The starting design was a helical minibinder of 86 residues, set against a heavy-metal-associated domain-containing protein from Pseudonocardia.

Target sequence: MRTMESRPAFGIVRTELAVVGMNCTSCARHVETALVTLGDVTADVDIVSATAAVTHPATLPVADLVAAIEDAGYVVVGEGAGALGAALPEAG

Starting binder sequence: SKRNEKVAKVKTAKDVIKVILDVLEDEDATREDARDTYIDAIKVLKAQGKVEEAIKALLLFAGLGLMPPKLEEKSPAEIKEILRKA

The binder's third helix lay along target residues E70 to V76, and its fourth covered target V20, G21, N23 and nearby strand residues. The following loop and fifth helix reached target S26, C27 and H30. All complexes described here were modeled, and all binding outcomes are predictions rather than measurements. Each mutant was compared with the parent sequence, meaning the best design up to that point.

The first change, I39K, replaced a third-helix isoleucine that rested on target G73. Predicted binding held steady, and the parent was kept. The lysine only grazed target D71, A72 and G73, so its charge apparently found little use.

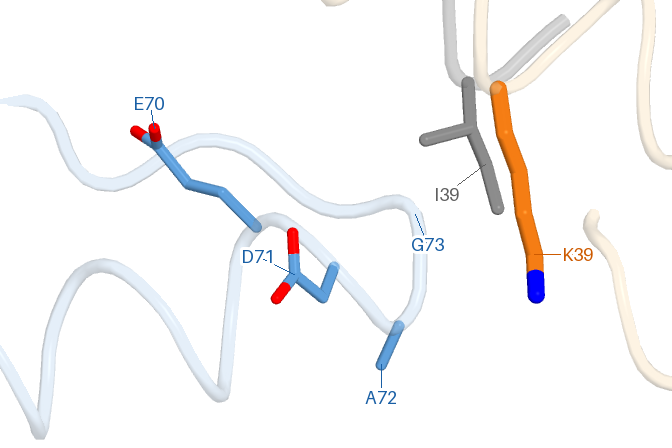
I39K beside target E70 to G73, with the old side chain gray, the new one orange and target residues blue. Only one of the repeated predictions is pictured each time, with dashes for its possible hydrogen bonds; the description keeps to bonds found in a majority of the models.

A62Q altered a fourth-helix alanine that lay against target G21 and N23 and hydrogen-bonded to N23 through its backbone. The change was predicted to be detrimental. The mutant could not be placed reliably, perhaps because so close a backbone approach left no room for glutamine.

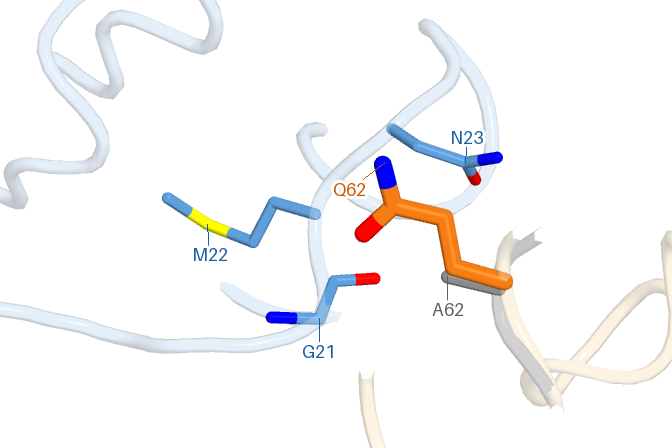
A62Q, overlaid on the parent's pose, near target G21, M22 and N23.

In the same helix, L58M exchanged a leucine that touched target V20, Y74 and V75. The mutant's computed binding was judged worse than the parent's, and its position on the target was uncertain. Methionine is also hydrophobic, but its longer, flexible chain may have fitted poorly.

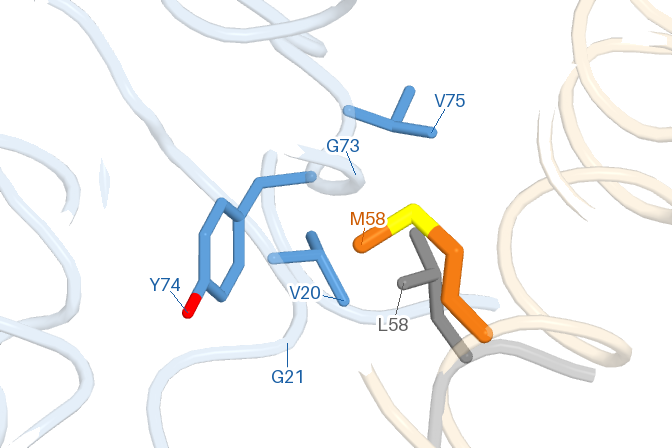
L58M with target V20, G21, Y74 and V75.

P69S removed a fifth-helix proline that leaned on target S26 and H30. When it was modeled, the complex was destabilized, and no dependable arrangement emerged. Serine probably supplied neither the nonpolar surface of the ring nor its restraint on the backbone.

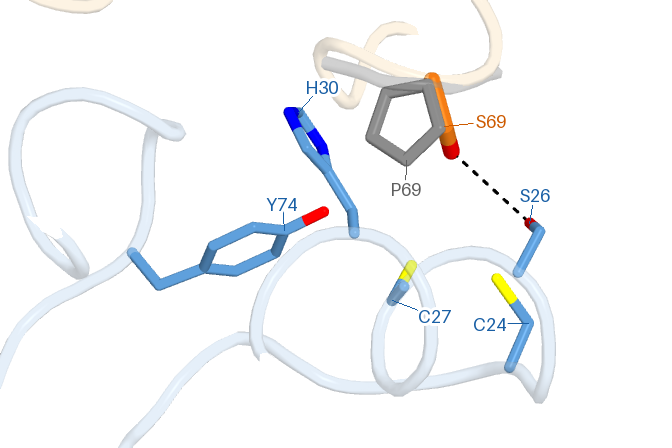
P69S with target S26, C27 and H30.

The next mutant combined K46L and M67Q. Binder K46, in the third helix, had touched target E70 and V75, forming a salt bridge to E70 and a hydrogen bond to the V76 backbone. Loop residue M67 had contacted target G21, C27 and Y74. The predicted effect was a reduction in binding, with the docking left unresolved. Either losing the charge pair or making a hydrophobic contact polar could have been responsible.

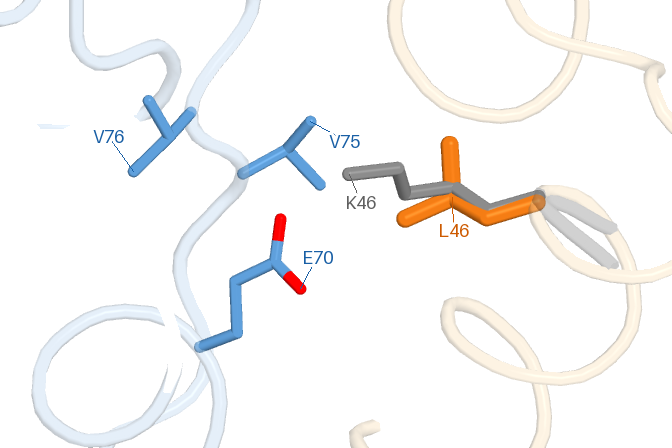
K46L, overlaid on the parent's pose, near target E70, V75 and V76.

L59E and K70Q came together. The fourth-helix leucine had rested on target V20, while the fifth-helix lysine had only brushed target S26. Predicted affinity stood above that of the parent, and this mutant became the new parent sequence. Neither new residue held a persistent target contact, and binder L58 lost touch with target Y74. The contacts did not explain the gain, and neither change could be credited alone.

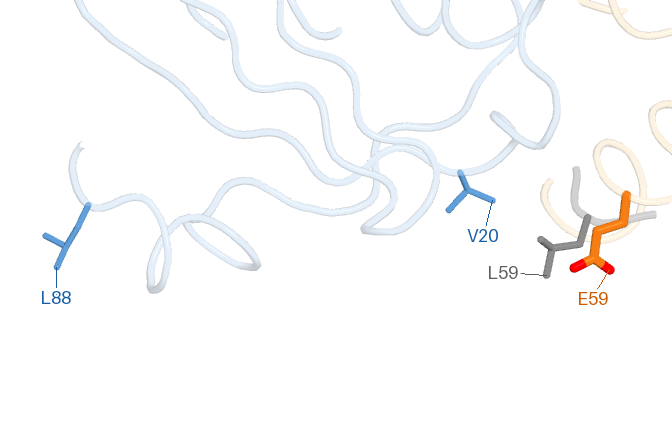
L59E with target V20 and L88.

L58F was then paired with A62Q. In the new parent, the leucine met target V20, G21 and V75, and the alanine met target N23. Predicted binding was far lower, and the model settled on no trustworthy placement. Both side chains had grown, which suggested crowding, although A62Q had already fared poorly alone.

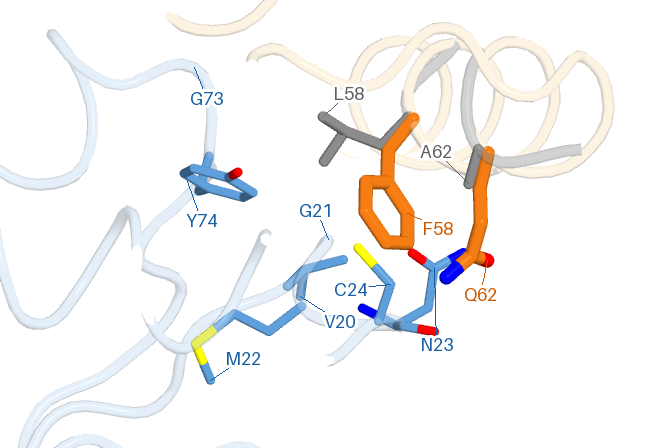
L58F and A62Q, overlaid on the parent's pose, near target V20, G21, N23 and Y74.

P68A replaced the other proline at the start of the fifth helix, which touched target H30. The change was computed to be detrimental to binding, leaving the binder's placement in doubt. Alanine may have offered the histidine less surface or loosened the entry to the helix.

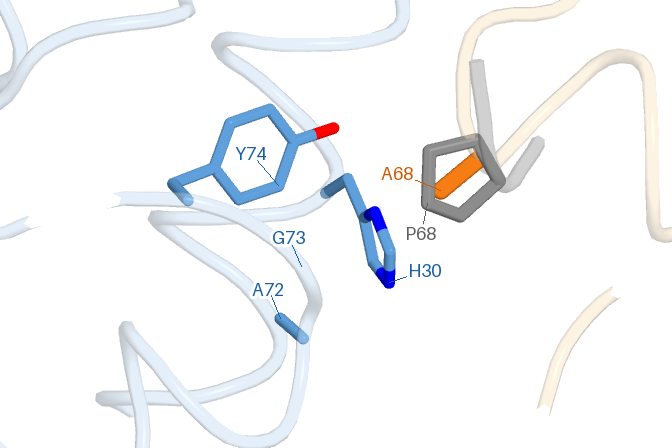
P68A, overlaid on the parent's pose, near target H30 and Y74.

A54V enlarged a fourth-helix alanine that just reached target V75. Predicted binding was judged equivalent, so the parent was retained. The valine settled against V75, binder L58 regained target Y74, and binder A62 recovered its hydrogen bond to target N23. However, binder I39 and I55 parted from target G73 and V20, respectively, so gains and losses may have canceled.

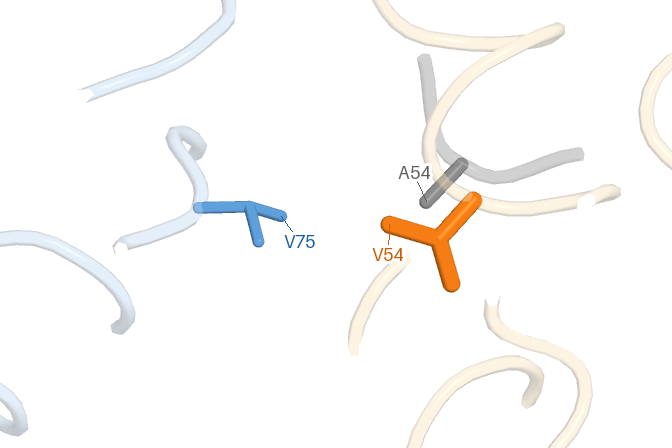
A54V with target V75.

Y38F removed the hydroxyl from a third-helix tyrosine that skimmed target G73. The modeled complex was stabilized, and the change was carried forward. Phenylalanine touched G73 just as lightly, but binder K43 now lay against target D71, L58 met target Y74, and A62 hydrogen-bonded to target N23. The less polar ring may have let the helices seat better, though A54V had restored the latter two contacts without a net gain.

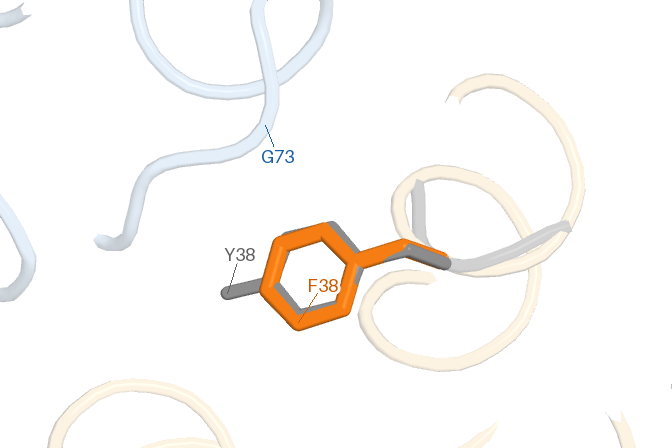
Y38F near target G73, with the old binder overlaid on the new pose.

E59I replaced the glutamate introduced earlier, now in faint contact with target V20. The predicted effect was a large reduction in binding, and no convincing docking was found. Since the original leucine had been accommodated, hydrophobicity alone seemed an unlikely cause. Isoleucine's branching next to the backbone may have suited this helical position poorly.

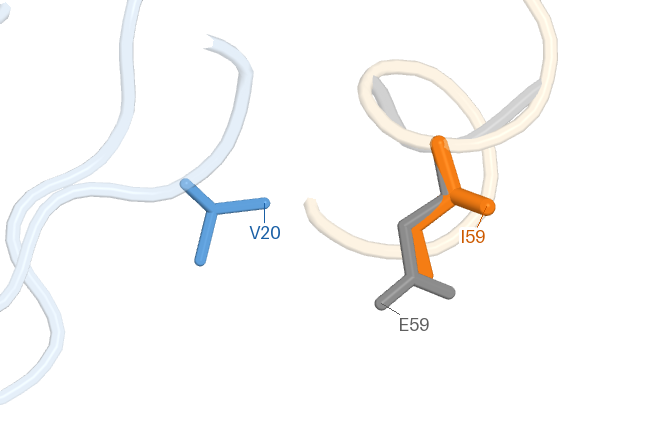
E59I, overlaid on the parent's pose, near target V20.

E52H and I55V both fell in the fourth helix, where the glutamate had no lasting target contact and the isoleucine spanned target V20 and V77. Predicted affinity stood level with the parent's, and neither change was kept. Histidine likewise stayed clear of the target, while valine held V20 but lost V77, suggesting that the V77 contact was dispensable.

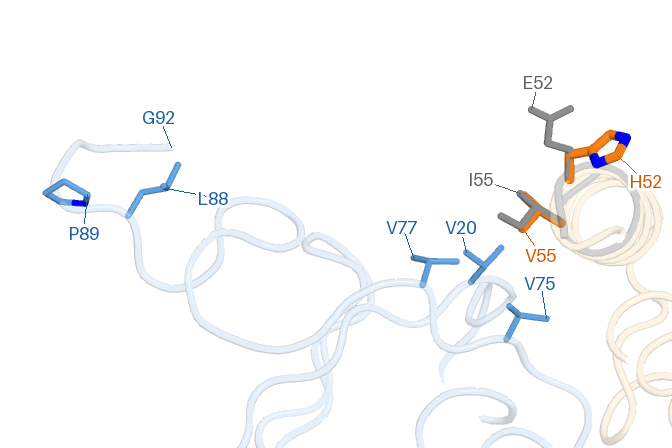
I55V and E52H with target V20, V75 and V77.

L58R and E59D altered the leucine lying against target V20, Y74 and V75 and the glutamate grazing target V20. Predicted binding was much lower, with no reliable model of the complex. Burying arginine against nonpolar residues would plausibly be costly, but the shorter aspartate could also have contributed.

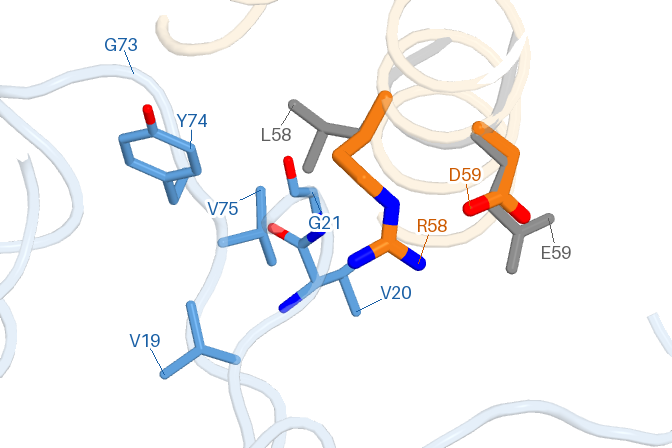
L58R and E59D, overlaid on the parent's pose, near target V20, Y74 and V75.

L58V shortened that same leucine, still in contact with target V20, Y74 and V75. The change was predicted to be strongly beneficial, and the mutant became the parent sequence. Of those three residues, valine retained only V20, but binder F38 closed onto target G73 and binder E59 onto V20. A compact hydrophobic side chain probably let the helices sit closer, consistent with the poorer predictions for mutants carrying methionine, phenylalanine or arginine here.

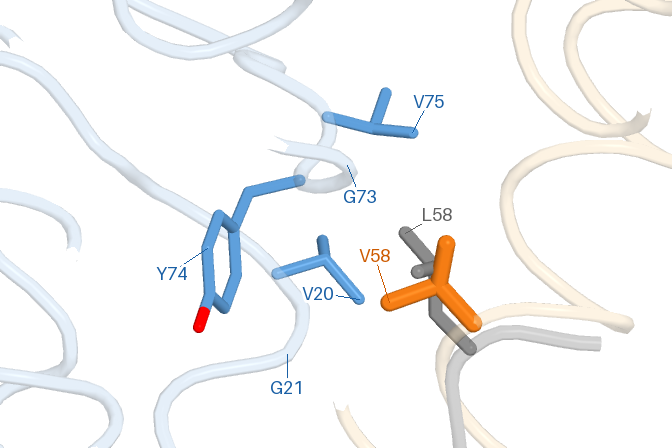
L58V with target V20, G21, G73, Y74 and V75.

R31P changed a third-helix arginine with no regular target contact. Computed binding was judged equivalent, and the parent stood. The proline also lay away from the target, and its position near the start of the helix may explain why it was tolerated.

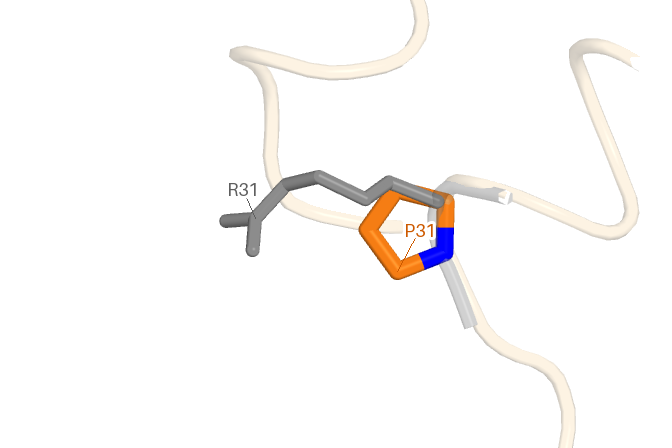
R31P, with no target residue close enough to be drawn.

P69Q replaced the proline that now touched target S26, C27 and H30. When it was modeled, the complex was greatly destabilized. Glutamine kept S26 and H30 but lost C27, which binder Q70 picked up. As with serine, a flexible polar residue appeared to be a poor substitute for the rigid ring.

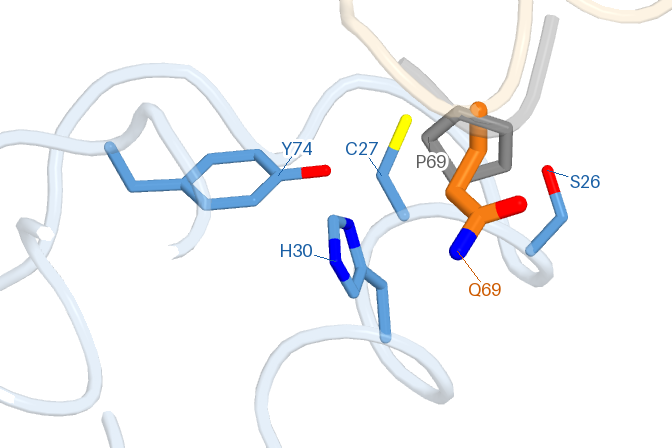
P69Q with target S26, C27, H30 and Y74.

G63K was combined with L71I. The fourth-helix glycine had lightly touched target N23, and the fifth-helix leucine had no consistent target contact. The predicted effect was a large reduction in binding. Neither new residue engaged the target, while binder I55 lost target V20 and binder M67 lost target C27. Either change might have shifted the helices and the loop between them.

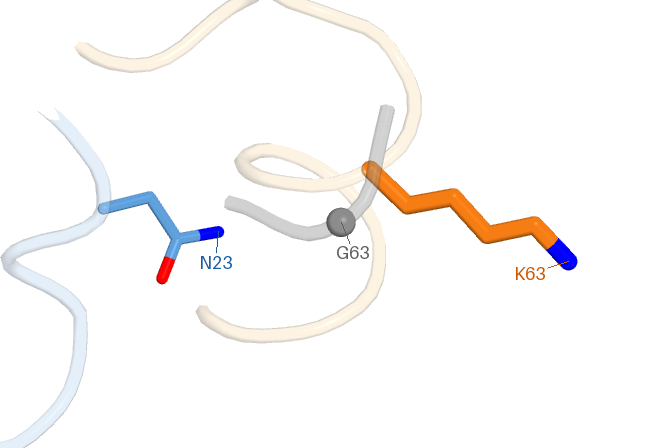
G63K with target N23.

The best design overall was therefore the L58V mutant, which also carried Y38F, L59E and K70Q. Its interface was modeled with confidence, and its predicted binding was far better than that of the starting design.

Final binder sequence: SKRNEKVAKVKTAKDVIKVILDVLEDEDATREDARDTFIDAIKVLKAQGKVEEAIKAVELFAGLGLMPPQLEEKSPAEIKEILRKA

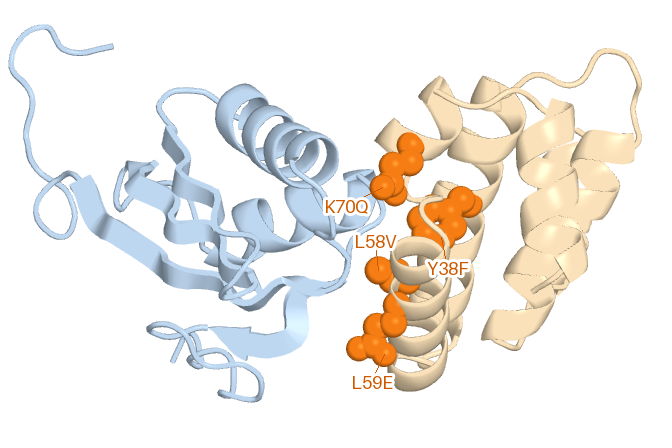
The final complex, with the target pale blue, the binder pale orange and side chains that differ from the start as orange spheres.

For this target, the predictions favored a close fit of modest side chains. Around target V20, they favored valine at binder position 58, isoleucine or valine at 55, and glutamate rather than isoleucine at 59. Alanine at binder position 62 suited the backbone approach to target N23. Toward target C24, S26, C27 and H30, the preferred binder segment held M67, P68 and P69, with Q70 alongside. On the other flank, binder F38 and I39 covered target G73 and A72, although position 39 had also tolerated lysine. Binder K43 and K46 supplied positive charges for target D71 and E70.

The predictions disfavored long or bulky residues at binder positions 58 and 62 and the replacement of either interface proline. They also disfavored the pairs K46L with M67Q and G63K with L71I, whose members were never tested separately.